# Editing a minibinder against a Cytophaga ATP-binding protein

The target is an ATP-binding protein from Cytophaga.

Target sequence: MNNKIKIVRDPQNLKAVRDFVSTTLQGMSIPDPEINMMVLAVDEVCANRMLHNPLDPQDKNNNNIELEINNNNHLTFLIRDTGDLYDINKHEEPDIHKLIAEKRKGGIGLMLVKKIMDSIEISRSEPYTVLLLHKTLKLV

Starting binder: MLIPKLLSSEEFLDFKLIMRLIVAGEVYGMSAPEYREFFSELKEYVKDHFEKDSEARQEVLEFLDEMEKEALEEAQ

Modelled complex:
């Protein structure tokens, strides 16, 4: 059915992202525990993109995040926006004070995403930054 | 159960923080006694900040029980 969503890069829209991921993955017969983890990962990535790429009121056409979900025996989340490139594959040391301080802003240090996903790829395809999150699902 | 759908936006932010702390603890390499204390504190936080007797609170507490079990098995 519909495997794509486009939302404005505003934290108030993160609930729509979470609902979209949940509904889409339920439609793919993915078990609830797996869906819970996927929602966490995608929410964290989207929140991170929103935090580091604030809305530009002067450029309304470039204030969106696009999310596409595919499952061909490998679950893939494609997330793209027109913000800056950031290498999320770099190793980050735990910093509990920083995690607490950033509680409400979303993901500084994307270690949760790295734990949940099998791999994360980031690239630039002008004018977009493109993130690909990959997860191999266990057989049912 | 789809835990994220049960949570208010405020509760979801707390849930996500809890998950970040769990992952940070795994990277740090906690001992079994440290894990027990760590998860005890997380459960108390959930009890204090999630709506009493809600399905959301119960599901998150059950989820934390499972995460603790897995962490203790790996810590050996």
């Amino acid at each position: 059915m519909n495997n794509k969503i486009k939302i404005v890069r505003d934290p108030q829209n993160l609930k729509a992202v979470r609902d979209f991921v949940s509904t889409t993955l339920q439609g793919m017969s993915i078990p609830d525990p797996e869906i819970n983890m996927m929602v966490l990962a995608v929410d964290e990535v989207c929140a991170n993109r929103m935090l580091h790429n604030p809305l530009d009121p002067q450029d309304k056409n470039n204030n969106n995040i696009e999310l596409e979900i595919n499952n061909n025996n490998h679950l893939t989340f494609l997330i793209r926006d027109t913000g800056d490139l950031y290498d999320i594959n770099k190793h980050e040391e735990p910093d509990i004070h920083k995690l607490i301080a950033e509680k409400r802003k979303g993901g500084i240090g994307l270690m949760l995403v790295k734990k949940i996903m099998d791999s994360i790829e980031i690239s630039r395809s002008e004018p977009y930054t493109v993130l690909l999150l990959h997860k191999t699902l266990k057989l049912v | 159960m789809l835990i994220p759908k049960l949570l208010s936006s405020e509760e979801f932010l707390d849930f996500k923080l809890i998950m970040r702390l769990i992952v940070a603890g795994e990277v740090y390499g906690m001992s079994a006694p440290e894990y027990r204390e760590f998860f005890s504190e997380l459960k108390e936080y959930v009890k204090d900040h999630f709506e009493k007797d809600s399905e959301a609170r119960q599901e998150v507490l059950e989820f934390l029980d499972e995460m603790e079990k897995e962490a203790l098995e790996e810590a050996q």

All structures and changes in binding described here are computed predictions, unconfirmed by measurement.

## Trial 1: Met30Phe

The binder's loop residue Met30 has no consistent contact with the target. Carrying Met30Phe, the binder is predicted to bind about as well as the baseline, the best design so far, which remains the starting binder. The ring only grazes the target's Ile100, probably too lightly to matter.

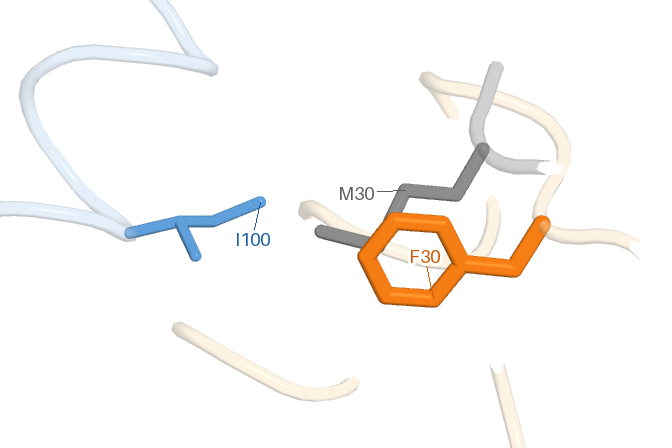
Met30Phe and the target's Ile100, with the old side chain gray, the new one orange and target residues blue. The close-ups each come from a single predicted structure, whose polar contacts are dashed; only those that persist from model to model count as bonds in the text.

## Trial 2: Leu17Met

Leu17, in the binder's first helix, rests against the target's Lys103. Leu17Met is expected to leave the binder holding the target far less tightly, so it is dropped. No reliable bound structure emerges, and the contacts do not explain why so mild an edit costs so much.

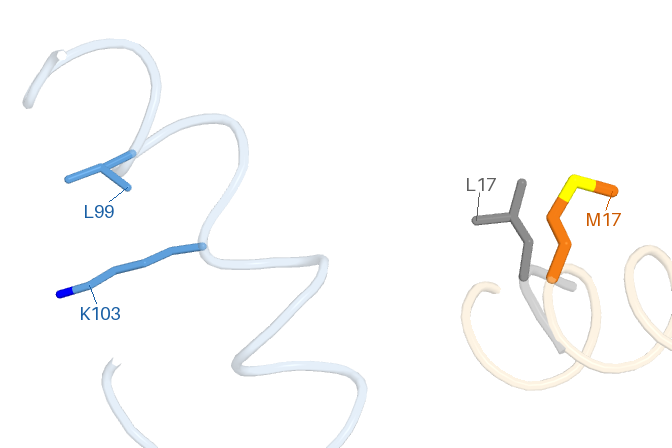
Leu17Met with the target's Leu99 and Lys103.

## Trial 3: Ile3Tyr

Ile3, in the binder's N-terminal loop, lies against the target's Asn36 and forms a backbone hydrogen bond with it. The predicted effect of Ile3Tyr is weaker binding, and Ile3 stays. Tyrosine meets the target's Pro33 and Met37 instead, while binder residues 4 and 5 take over the backbone bonds to Asn36. The bulky ring seems to shift the loop out of register.

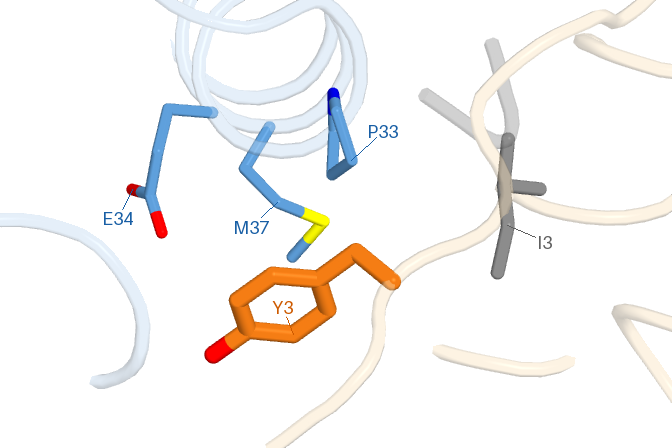
Ile3Tyr with the target's Pro33, Glu34 and Met37, the old binder overlaid on the new pose.

## Trial 4: Leu2Pro/Asp14Gly/Met19His

The binder's Leu2 nestles against the target's Gln26, Asp32 and Ile35. In the first helix, Asp14 pairs with the target's Arg104, and Met19 touches its Leu40 and Leu112. Swapping in these edits is expected to make a weaker binder, so the baseline stands. The bound arrangement is uncertain. Glycine removes a salt bridge and may loosen the helix, but no edit is isolated.

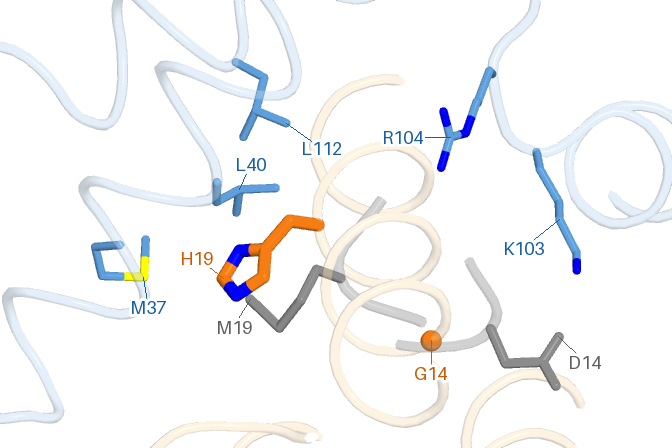
Met19His and Asp14Gly with the target's Met37, Leu40, Lys103, Arg104 and Leu112.

## Trial 5: Leu2Lys

Leu2, which covers the target's Ile35 between Gln26 and Asp32, now changes alone. What follows Leu2Lys is a severe predicted impairment of binding, and it is discarded. The complex cannot be modelled reliably, but a charged side chain plausibly suits Ile35 poorly, even with acidic Asp32 nearby.

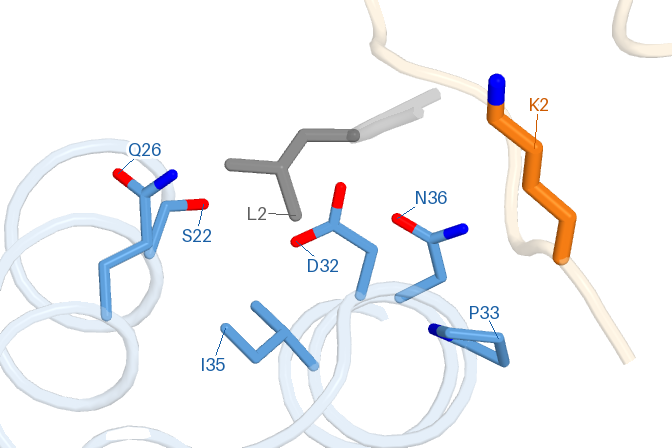
Leu2Lys overlaid on the earlier design's pose, with the target's Gln26, Asp32 and Ile35.

## Trial 6: Lys16Arg/Arg20Ala/Glu26Ser

All three first-helix residues form salt bridges with the target: Lys16 with Asp43 and Glu44, Arg20 with Glu44, and Glu26 with Lys115. With these edits, the modelled interaction is much weaker than the baseline's, and none is kept. No dependable placement is found. Shortening two side chains and reshaping a third may remove too much contact at once.

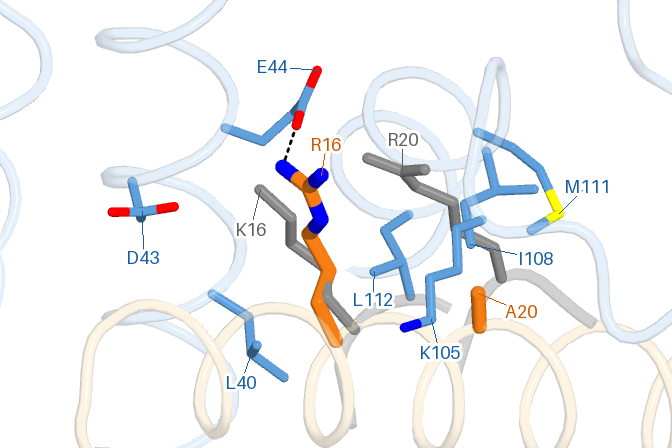
Lys16Arg and Arg20Ala with the target's Leu40, Asp43, Glu44 and Leu112.

## Trial 7: Met1Gln/Pro4Val/Ser9Asp

In the binder's N-terminal loop, Met1 makes backbone hydrogen bonds with the target's Asp32 and Asn36, and Pro4 touches its Asn36 and Val39. Ser9, in the first helix, brushes the target's Arg18. The trio is predicted to leave the binder gripping far more tightly, and this design becomes the baseline.

Asp9 forms a salt bridge with Arg18. Val4 keeps proline's contacts and adds a backbone hydrogen bond to Asn36, plausibly through the amide hydrogen that proline lacks. Gln1 only skims Asp32. Both new bonds may help, though their shares cannot be separated.

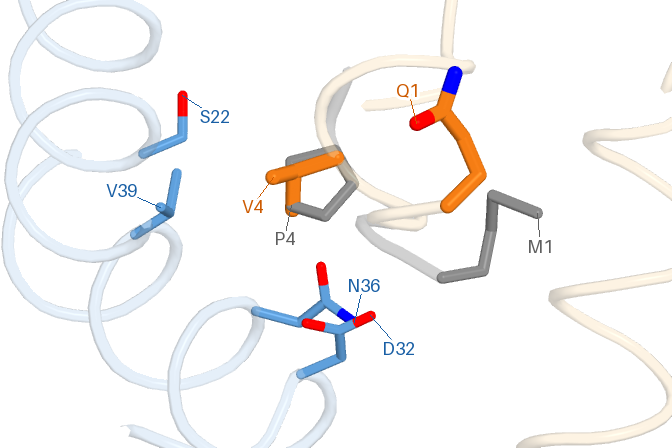
Pro4Val and Met1Gln with the target's Asp32, Asn36 and Val39.

## Trial 8: Arg20Met

The binder's Arg20 pairs with the target's Glu44. The predicted effect of Arg20Met is stronger binding, and the edit joins the baseline. Methionine settles against the target's Glu44, Ile108, Gly109 and Leu112. Covering this largely nonpolar patch appears to be worth more than the lost salt bridge.

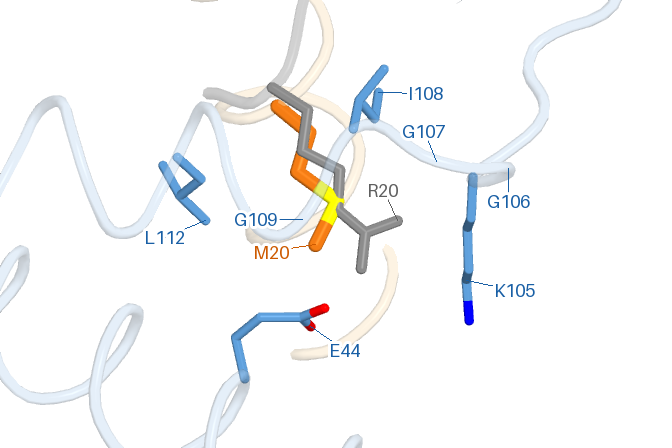
Arg20Met with the target's Glu44, Ile108, Gly109 and Leu112.

## Trial 9: Leu2Pro/Leu13Glu/Met19His

The binder's Leu2 still meets the target's Gln26, Asp32 and Ile35, and Met19 now touches its Met37 and Leu40. Leu13, in the first helix, has no regular partner. Swapping in these edits is expected to give a stronger binder, and all are carried forward.

Pro2 preserves leucine's contacts, and His19 adds the target's Leu112. Glu13 bridges to the target's Lys105, though it also sits near the like-charged Asp43. Leu2Pro and Met19His also appeared in trial 4, so the different outcome presumably reflects the accompanying edit or the changed baseline.

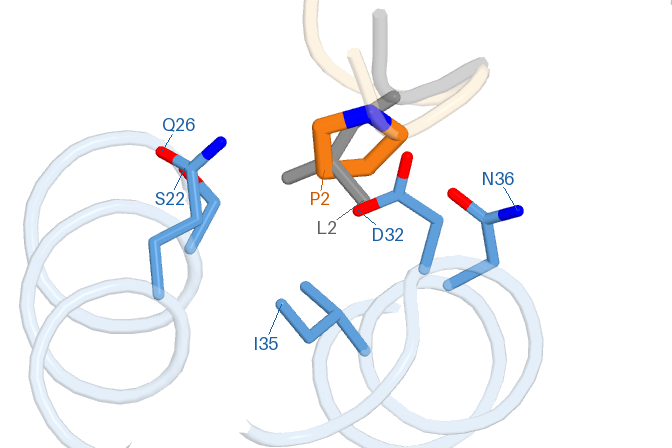
Leu2Pro with the target's Gln26, Asp32 and Ile35.

## Trial 10: Lys5Asp/Phe15Tyr/Phe38Leu

The binder's Lys5 touches the target's Ser22 and hydrogen-bonds to its Thr23 and Gln26. Phe15 meets the target's Leu40, and second-helix Phe38 its Ile100. These edits bring no net predicted effect on binding and are not adopted. Asp5 bonds to Ser22 and Gln26, Tyr15 keeps Leu40, and Leu38 loses Ile100. The differences may be minor or may cancel.

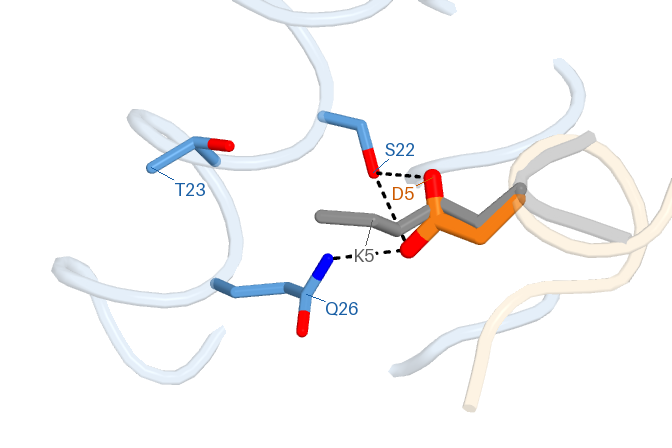
Lys5Asp with the target's Ser22, Thr23 and Gln26.

## Trial 11: Leu17Glu

The binder's Leu17 now lies against the target's Lys103 and Lys105. Carrying Leu17Glu, the binder roughly matches the baseline in predicted binding, so leucine stays. Glutamate gains a salt bridge to Lys105 but gives up Lys103, apparently an even trade.

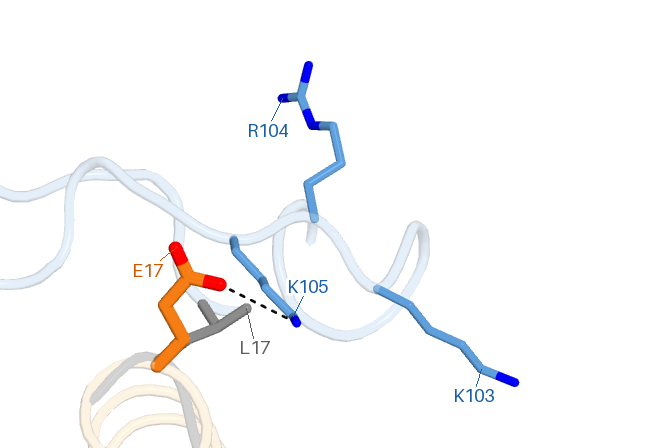
Leu17Glu with the target's Lys103, Arg104 and Lys105.

## Trial 12: Pro2Ser/Val4Arg/Met20Arg

These binder residues all cover nonpolar target groups: Pro2 meets Ile35, Val4 meets Val39, and Met20 meets Ile108 and Leu112. The three edits leave modelled binding far weaker, and they are rejected. No trustworthy complex is obtained. Restoring Arg20 reverses trial 8, and the other two polar replacements may compound the loss.

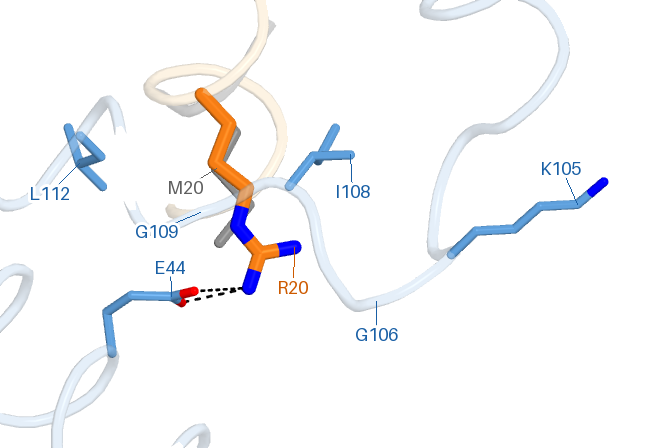
Met20Arg with the target's Glu44, Ile108, Gly109 and Leu112.

## Trial 13: Met30Phe

In the current baseline, the binder's Met30 reaches the target's Ile100. Met30Phe is expected to make binding neither stronger nor weaker, and methionine is retained. The ring finds no lasting partner, suggesting that this contact contributes little.

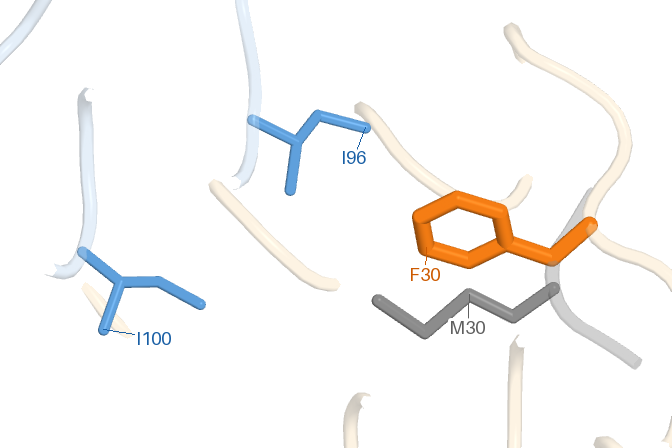
Met30Phe with the target's Ile96 and Ile100.

## Trial 14: Lys16Leu/Gly25Trp/Glu26Gln

The binder's Lys16 lies along the target's Leu40 and pairs with its Asp43 and Glu44. Gly25 just reaches the target's Ile100, and Glu26 pairs with its Lys115. Swapping in these edits is predicted to make a much weaker binder, so the baseline holds. Leu16 touches Leu40 and Glu44, while Trp25 and Gln26 engage nothing consistently. The lost salt bridges are a plausible cause, although tryptophan's bulk could also interfere.

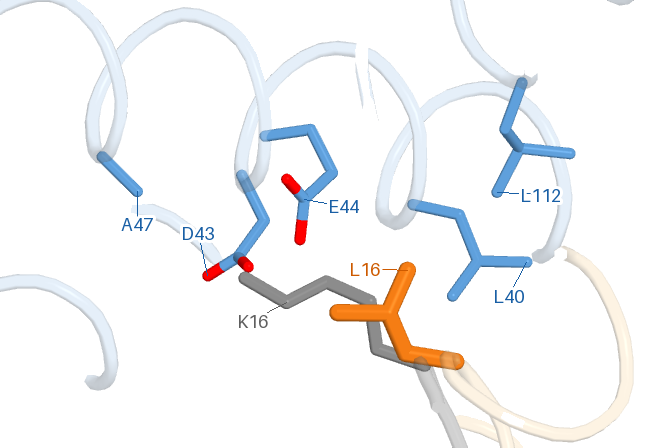
Lys16Leu with the target's Leu40, Asp43 and Glu44.

## Trial 15: Glu41Asp

Glu41, in the binder's second helix, pairs with the target's Lys103. What follows Glu41Asp is essentially no change in computed binding, and it is left out. The shorter acid keeps the salt bridge, so either length seems adequate.

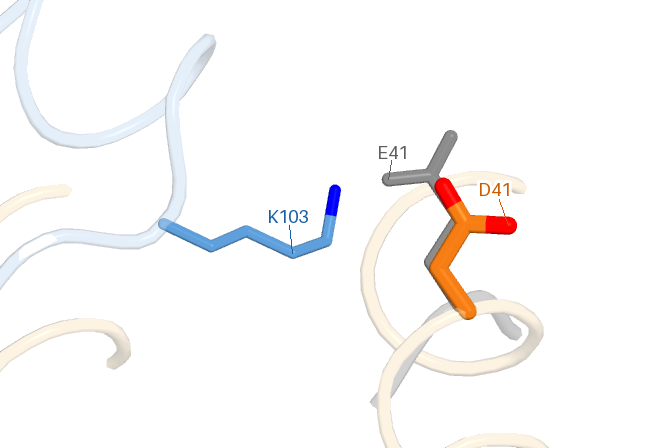
Glu41Asp with the target's Lys103.

## Trial 16: Pro2Lys/Lys5Asn/Leu17Tyr

The binder's Pro2 meets the target's Gln26, Asp32 and Ile35; Lys5 bonds to its Thr23 and Gln26; and Leu17 touches its Lys103 and Lys105. With these edits, the predicted interaction is far weaker than the baseline's, and they are set aside.

Lys2 gains hydrogen bonds to the target's Gln26 and Asp32, but Asn5 bonds only to Ser22. Tyr17 trades both target lysines for Arg104 and the Leu99 backbone. Lys2 is suspect given trial 5, though any of the three could contribute.

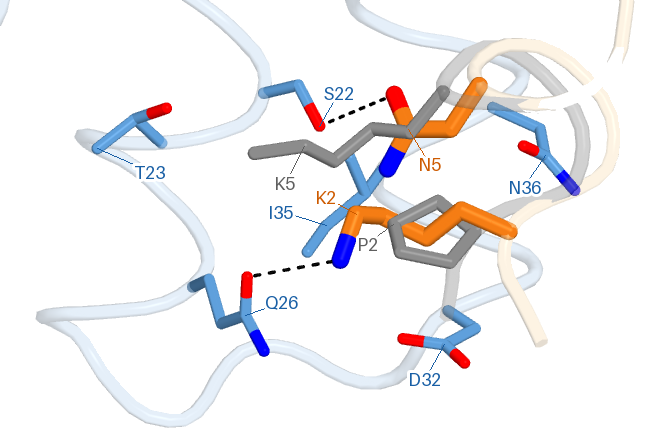
Pro2Lys and Lys5Asn with the target's Ser22, Thr23, Gln26, Asp32 and Ile35.

## The final design

The best design comes from trial 9 and carries Met1Gln/Leu2Pro/Pro4Val/Ser9Asp/Leu13Glu/Met19His/Arg20Met. It is predicted to bind far better than the starting binder, with a confidently modelled interface.

Final sequence: QPIVKLLSDEEFEDFKLIHMLIVAGEVYGMSAPEYREFFSELKEYVKDHFEKDSEARQEVLEFLDEMEKEALEEAQ

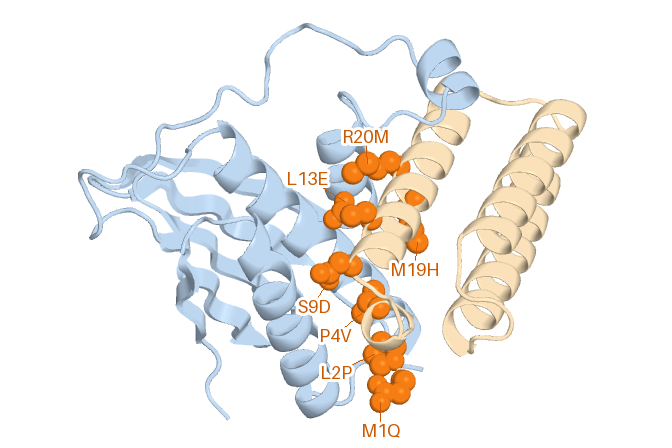
The final complex, with the target pale blue, the binder pale orange and side chains that differ from the start as orange spheres.

## What this target wants

The predictions favor an interface carried mainly by the binder's N-terminal loop and first helix. In the loop, they favor nonpolar residues at positions 2 and 4, over the target's Ile35 and Val39, and backbone bonds from Ile3 and Val4 to its Asn36.

In the helix, they favor methionine at position 20 against the target's Ile108 and Leu112, the only gain traced to a single edit. The binder's Phe12, Phe15, His19 and Val23 cover further nonpolar surface. Around these, the best design matches charges: Lys16 faces the target's Asp43 and Glu44, while Asp9, Glu13 and Glu26 face its Arg18, Lys105 and Lys115. Evidence for these pairs comes only from combined edits.

Binder positions 30 and 41 tolerate the replacements tried, and position 17 accepts leucine or glutamate. The predictions argue against lysine at position 2, tyrosine at 3, methionine at 17, arginine at 20 and, less certainly, removing the charges at 16 and 26.